Client: Which surface of the target does this nanobody cover? The target is a bacterial four helix bundle protein.

Its sequence is: MKFEDLEVWKTSVELSILVYKQTKTLTDYGFKDQITRSALSIPSNIAEGFDRESNKETLYFLSVAKASCAELRTQIIIGEKVPFLNNEFSEYAKNETLKITTMLKALIRSRRSFN

The starting binder is: EVQLVESGGGVVQPGGSLRLSCAASGFTSDKDYGSWVRQAPGKGPEWVSSINWRFPQTLYADSVKGRFTISRDNSKNTLYLQMNSLRPEDTALYYCAKESLYGPVFLYSSQGTLVTVSS

Modelled complex:
Amino acid sequence: MKFEDLEVWKTSVELSILVYKQTKTLTDYGFKDQITRSALSIPSNIAEGFDRESNKETLYFLSVAKASCAELRTQIIIGEKVPFLNNEFSEYAKNETLKITTMLKALIRSRRSFN
Amino acid sequence: EVQLVESGGGVVQPGGSLRLSCAASGFTSDKDYGSWVRQAPGKGPEWVSSINWRFPQTLYADSVKGRFTISRDNSKNTLYLQMNSLRPEDTALYYCAKESLYGPVFLYSSQGTLVTVSS
Repeated sequence: MKFEDLEVWKTSVELSILVYKQTKTLTDYGFKDQITRSALSIPSNIAEGFDRESNKETLYFLSVAKASCAELRTQIIIGEKVPFLNNEFSEYAKNETLKITTMLKALIRSRRSFN
Repeated sequence: EVQLVESGGGVVQPGGSLRLSCAASGFTSDKDYGSWVRQAPGKGPEWVSSINWRFPQTLYADSVKGRFTISRDNSKNTLYLQMNSLRPEDTALYYCAKESLYGPVFLYSSQGTLVTVSS
């Protein structure tokens, strides 16, 4: 199975694209840089984990992706309140991070049984 | 230790209905979400639906909107998934999950319940 076939990878790629689009005109470059980095990290670490030969390494990268998703969710909440992000995008993005976290946890659980 | 036990799977014809249940002995709070995740043979996990335990917020995958209904019974600490108008592509092993926003604990049912939709 290629990582491109994973629903979680597809979902995280689409969310990353939207984060870039929604912050394109933002002038707070510190926030912009951090939130786009966090978003991009999710699909990047999923892909890297699936390119590994060792299940232990795969689990490591999946756990990094999960942590990046929590970081992104936090940044979305902050961005809504400042505000840097509009409410409609913020609600959508929070829902997507829930989906991504849920699928990453399922994937991690499934791969732990490979020991 | 908190356990999740799911039931309600089976074999049905296309267009049929099934109701999945997931009973938990665990803690439920306004920070918890209940989720259904499914996994078809040879595929990765696919998120199906989530429900907030405090707010009337429900979320559905596009592939199941209008056909599936997630619900909860807080007094029984139970999560439900009503599946109507079932299709062959809904064939999968279904897992329930509960997660806390502030805890490291994530609960999945141990076995899953198999749903097979075939003519």

Consultant: Mainly a helical face running from E91 to R109, with each chain numbered sequentially rather than by an antibody scheme. Binder Y33 rests on target L98, L59 on target N95, P45 on target A106 and L107, and W47 on target K99, T102 and M103. Binder E99 forms a salt bridge with target K105. All structures and binding outcomes here are computed, not measured.

Client: Can the S50R+F106W variant out-bind the starting design?

Consultant: No, it is predicted to fall short. Originally, binder S50 grazes target L98 and binder F106 lies against target K105. The variant has no reliable placement, so its contacts are unknown. The larger side chains may crowd the interface, but neither mutation can be singled out.

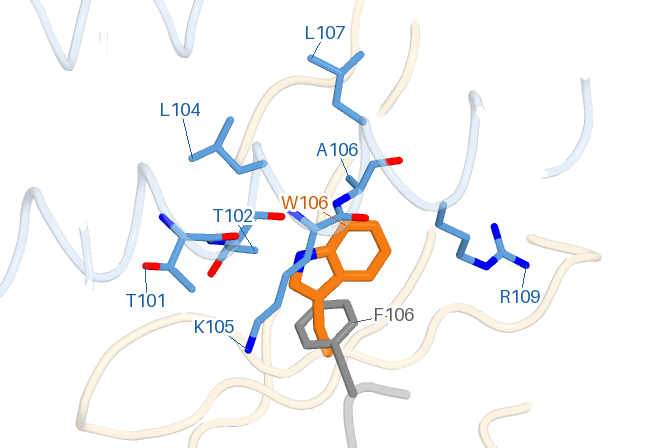
F106W laid onto the earlier pose near target K105, A106 and R109, with the old side chain gray, the new one orange and target residues blue. These views use one predicted model apiece and draw its polar contacts as dashes; some don't hold up in repeat predictions, and the text doesn't count them.

Client: Does S35D+F106P make the binder stick better?

Consultant: No, predicted binding gets worse. Binder S35 only brushes target T102, and the variant's position is uncertain. Aspartate may be costly to bury there, while proline removes the ring against target K105 and restricts the binder's backbone.

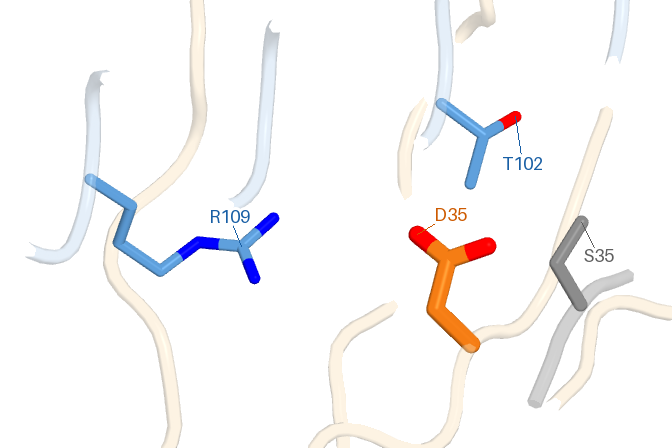
S35D with target T102 and R109.

Client: How would you describe the impact of S50Y+F106D?

Consultant: Negative, the predictions suggest. A bulky ring replaces the small serine beside target L98, and aspartate replaces the ring on target K105. An acid could in principle pair with that lysine, but no dependable structure emerges to show it.

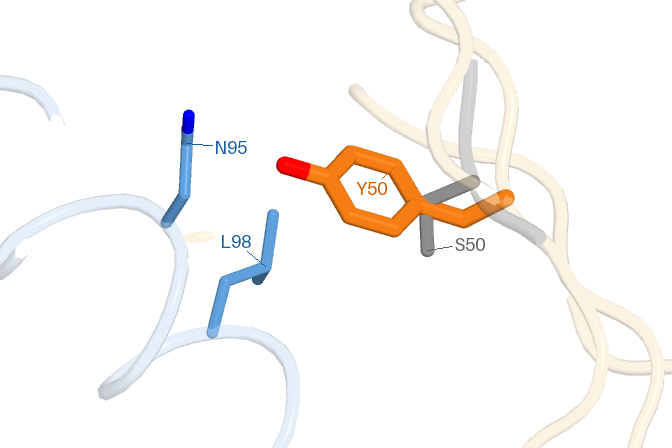
S50Y with target N95 and L98.

Client: Does P56G+S100D bind the target better?

Consultant: Yes, predicted binding goes up, and this becomes the working design. Binder S100 has no stable contact, whereas D100 makes a backbone hydrogen bond with target K105. Binder position 56 has no steady partner before or after. The gain comes despite losing hydrogen bonds from binder Q57 to target E91 and binder S110 to target R109. An acid may suit the lysine's surroundings, and glycine may relax its loop, but their contributions cannot be separated.

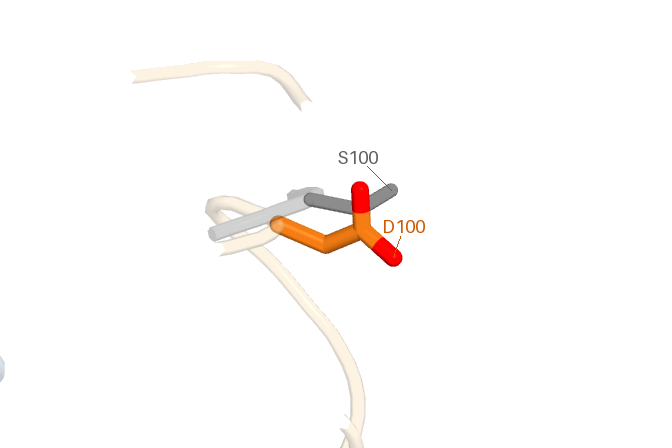
S100D on the binder, with no target residue near enough to draw.

Client: Which direction does affinity move with Q57L+L59T?

Consultant: Sharply downward, as modelled. Binder Q57 now lacks a lasting contact, while binder L59 sits against target N95. The variant cannot be placed with confidence. Shorter, more polar threonine may lose that packing, though Q57L could also contribute.

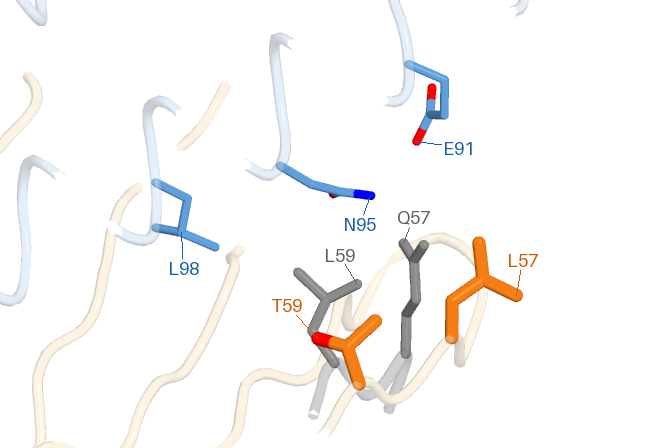
Q57L+L59T with target E91, N95 and L98.

Client: I need something at least as good as the working design. Does S50P+L101W clear that bar?

Consultant: No, it is predicted to fall far short. Beforehand, binder L101 leans on target R73 and binder S50 skims target L98; afterwards, the arrangement is unresolved. Proline could distort the binder's strand, and tryptophan may be too large for the leucine's space.

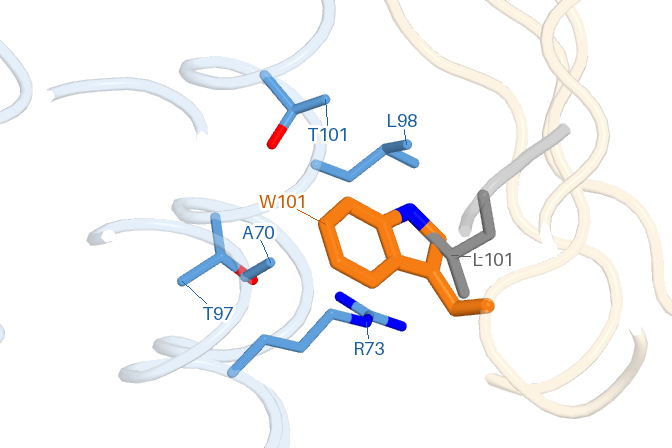
L101W with target R73, L98 and T101.

Client: Can G34I+Y102L out-bind the working design?

Consultant: No, it is expected to bind less well. Binder Y102 lightly touches target R73 and I77, and leucine loses that touch. Binder position 34 makes no steady contact either way. Binder E99 gains packing on target L98, and binder S110 regains its backbone bond to target R109, so the contacts do not readily explain the decline.

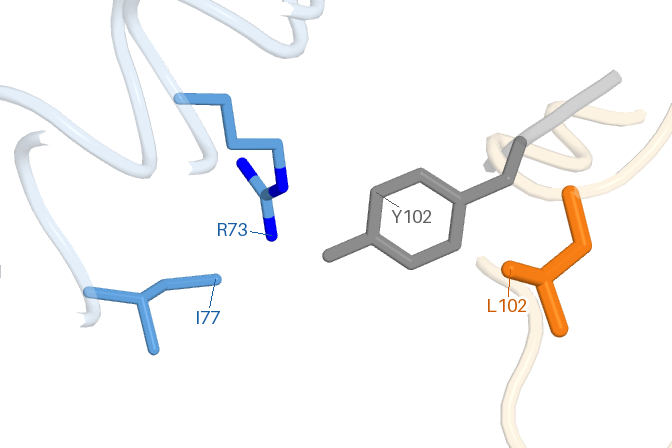
Y102L with target R73 and I77.

Client: In your view, does L59S+E99T help the binder stick?

Consultant: No, computed binding is far worse. In the working design, binder E99 hydrogen-bonds to target T102 and pairs with target K105, while binder L59 covers target N95. No trustworthy pose results, but threonine cannot supply the charge, and serine offers little packing surface.

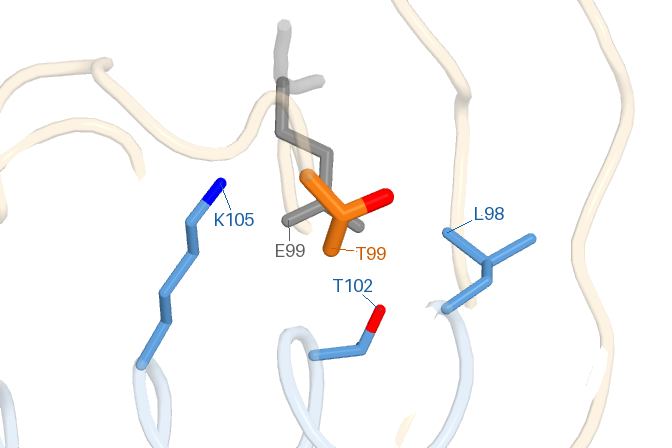
E99T laid onto the earlier pose, with target L98, T102 and K105.

Client: What impact does S50D+Y108S have?

Consultant: A strongly negative one, by prediction. Binder Y108 lies against target A106 and R109, and makes backbone-involving hydrogen bonds with target T102 and R109. Serine probably gives up much of this, while binder D50 would put a charge beside the hydrophobic target L98. Both are inferences, as the variant's placement is unclear.

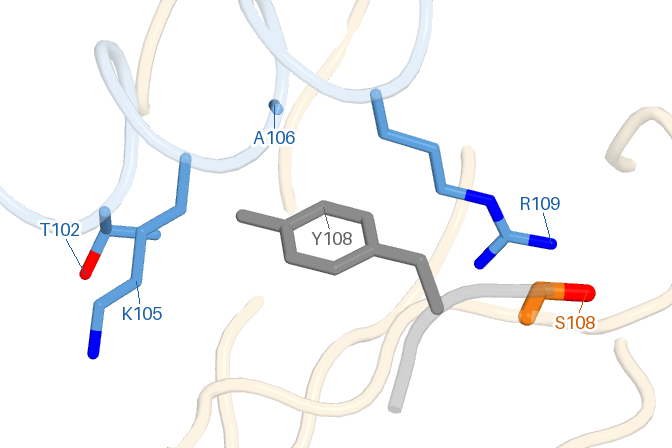
Y108S with target T102, A106 and R109.

Client: Is binding any better with S50Q+F106E?

Consultant: No, it is predicted to be worse. Binder Q50 packs against target L98 more fully than serine, and binder Y95 gains contact with target R109. However, binder E106 loses the phenylalanine's hold on target K105 and finds no stable partner. That loss may outweigh the gains: placing an acid near a lysine does not guarantee a salt bridge.

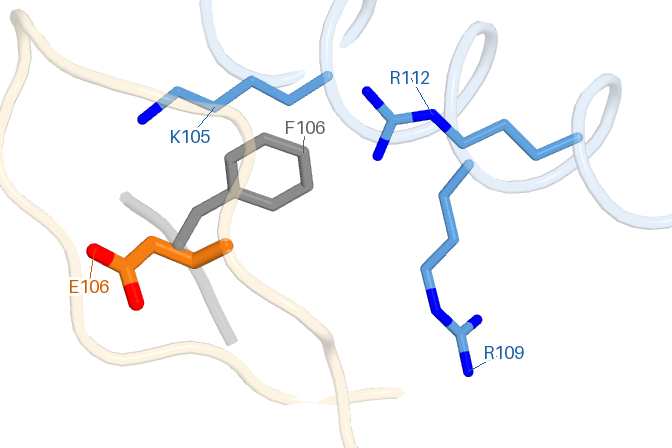
F106E with target K105, R109 and R112.

Client: Which way does E99S+L101Y move affinity?

Consultant: Downward, in the predictions. Binder S99 merely grazes target L98, without glutamate's bonds to target T102 and K105. Binder Y101 trades packing on target R73 for a backbone hydrogen bond to it, and binder W47 loses target T102. New contacts from binder F106 to target T101 and binder S110 to target R109 apparently do not compensate.

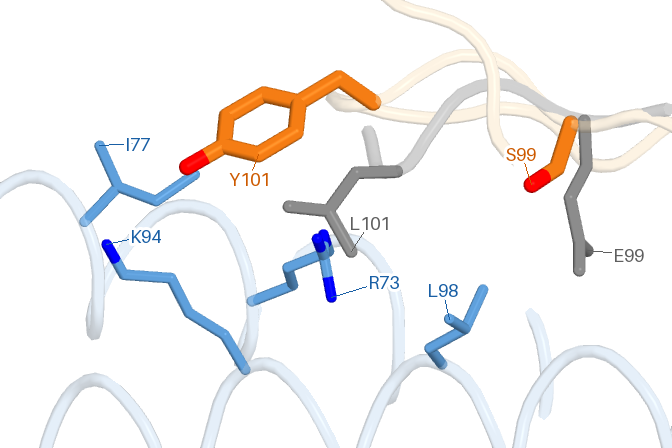
E99S+L101Y with the old binder laid onto the new pose, near target R73, I77, K94 and L98.

Client: Does G34M+S35V at least match the working design?

Consultant: Yes, it is predicted to surpass it, and both mutations carry forward. Binder V35 packs against target T102, which serine hardly reaches, plausibly because valine suits the threonine's methyl group. Binder E99 adds packing on target L98 and K105, and binder D100 gains a salt bridge to that lysine. Binder M34, like the glycine, has no steady target contact, so any contribution is probably indirect.

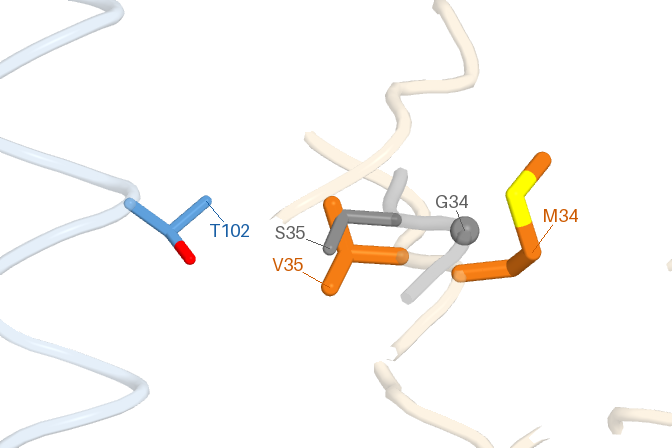
G34M+S35V with target T102.

Client: Can V35I+L59I out-bind that new working design?

Consultant: No, its predicted binding is far weaker. Binder V35 fits against target T102 and binder L59 against target N95, but the variant has no well-defined pose. An extra carbon at 35 or altered branching at 59 may spoil the fit, conservative as both mutations look.

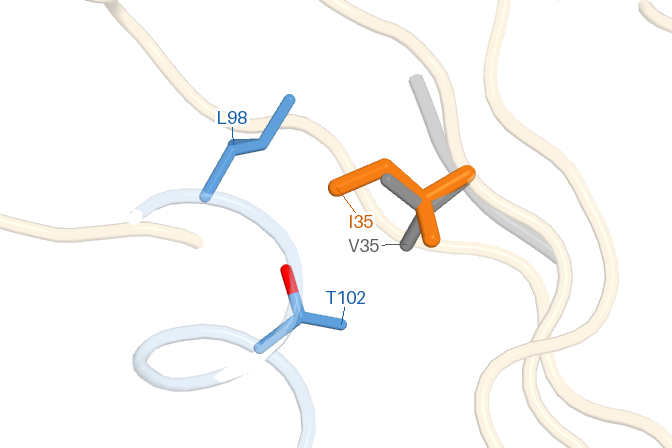
V35I with target L98 and T102.

Client: Does L59Y+E99H give a better grip?

Consultant: No, modelled binding is much worse. Binder E99 touches target L98 and T101 besides bonding to target T102 and K105. Histidine lacks its negative charge, and tyrosine may not fit where leucine meets target N95. The new contacts cannot be assigned reliably.

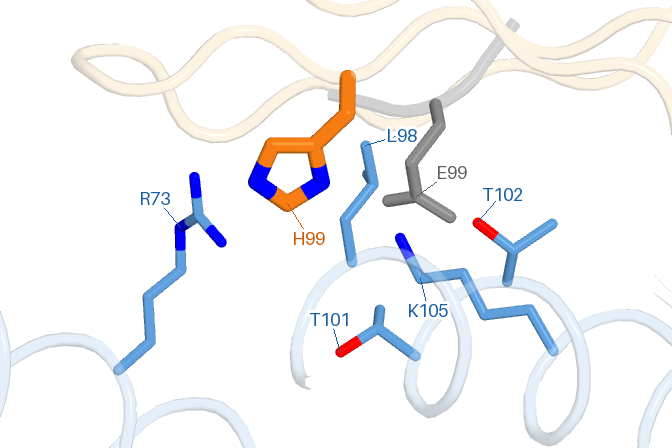
E99H with target L98, T101, T102 and K105.

Client: How would you describe the effect of Y33V+F106D?

Consultant: Negative, according to the predictions. Binder V33 still meets target L98, as tyrosine does. Binder F106 by now only brushes target K105, and D106 instead forms a salt bridge with target R112. The contacts alone do not explain the drop, though losing the aromatic rings may cost shape or loop support.

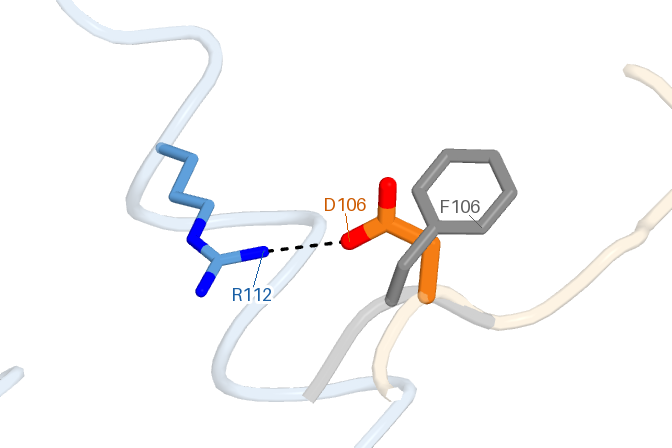
F106D with target R112.

Client: Does V105E+L107W improve binding?

Consultant: Yes, computed binding rises, and both join the working design. Binder V105 just reaches target K105 and R112, whereas E105 lies along that arginine and forms a salt bridge. Glutamate's length and charge plausibly suit this spot. Binder position 107 has no stable contact either way, though tryptophan could help indirectly. Elsewhere, binder Q39 hydrogen-bonds to target S110, binder Y95 meets target R109, and binder Y102 gains a backbone hydrogen bond with target K105.

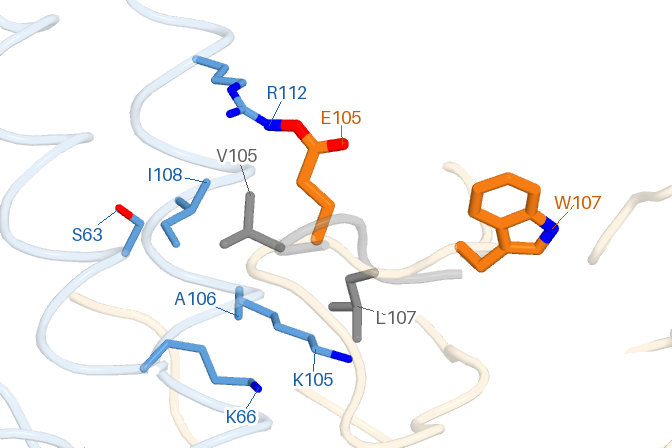
V105E+L107W with target K66, K105, I108 and R112.

Client: Where does affinity go with D100L+Y102V?

Consultant: Steeply downward, as predicted. Binder D100's salt bridge and Y102's backbone bond to target K105 vanish, and neither replacement finds a steady partner. The binder shifts: its Y33 reaches target E91 and K94, and its V35 meets target L98. Meanwhile, binder W47 and E99 lose their packing and hydrogen bond with target T102, and binder L59 leaves target N95. The links to the lysine may help hold the whole binder in register.

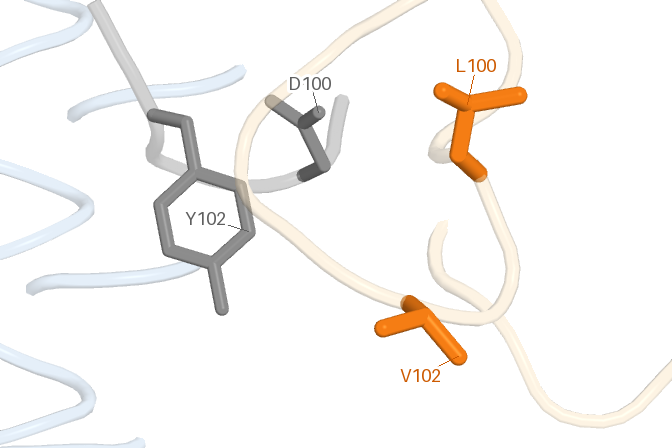
D100L+Y102V with the old binder laid onto the new pose and no target residue near enough to draw.

Client: Which design comes out best over these steps?

Consultant: The one carrying G34M+S35V+P56G+S100D+V105E+L107W. It is predicted to bind far better than the start, with a confidently modelled interface.

Its sequence is: EVQLVESGGGVVQPGGSLRLSCAASGFTSDKDYMVWVRQAPGKGPEWVSSINWRFGQTLYADSVKGRFTISRDNSKNTLYLQMNSLRPEDTALYYCAKEDLYGPEFWYSSQGTLVTVSS

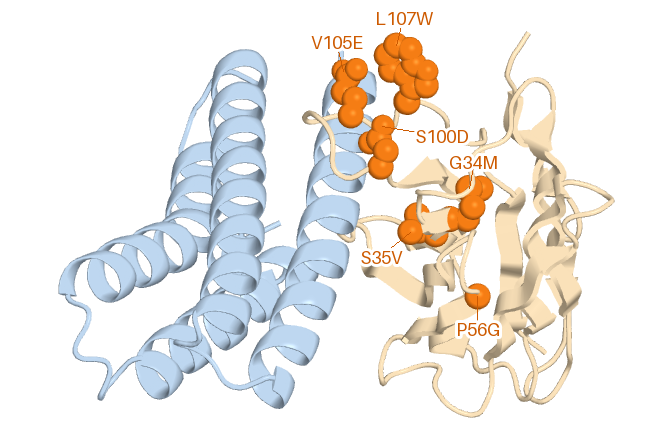
The whole final complex, with the target pale blue, the binder pale orange and side chains that differ from the start as orange spheres.

Client: So what does this target want from a binder?

Consultant: The predictions favor well-placed acids beside closely fitted hydrophobic packing. Binder E99 and D100 pair with target K105, and binder E105 with target R112. For packing, they favor a compact valine at binder 35 against target T102, leucine at binder 59 against target N95, and leucine at binder 101 against target R73, L98 and T101. Binder Y33 and F106 supply rings, the first on target L98 and the second on target T102, K105 and A106. Binder P45 and W47 also carry the interface, though no step varies them.

They disfavor variants that remove the acids at binder 99 or 100, or replace binder S50, L59, L101, Y102, F106 or Y108. Extra negative charge is not enough, since variants with acids at binder 35, 50 or 106 all fare worse. Because the mutations come in pairs, these preferences describe combinations more securely than any single residue.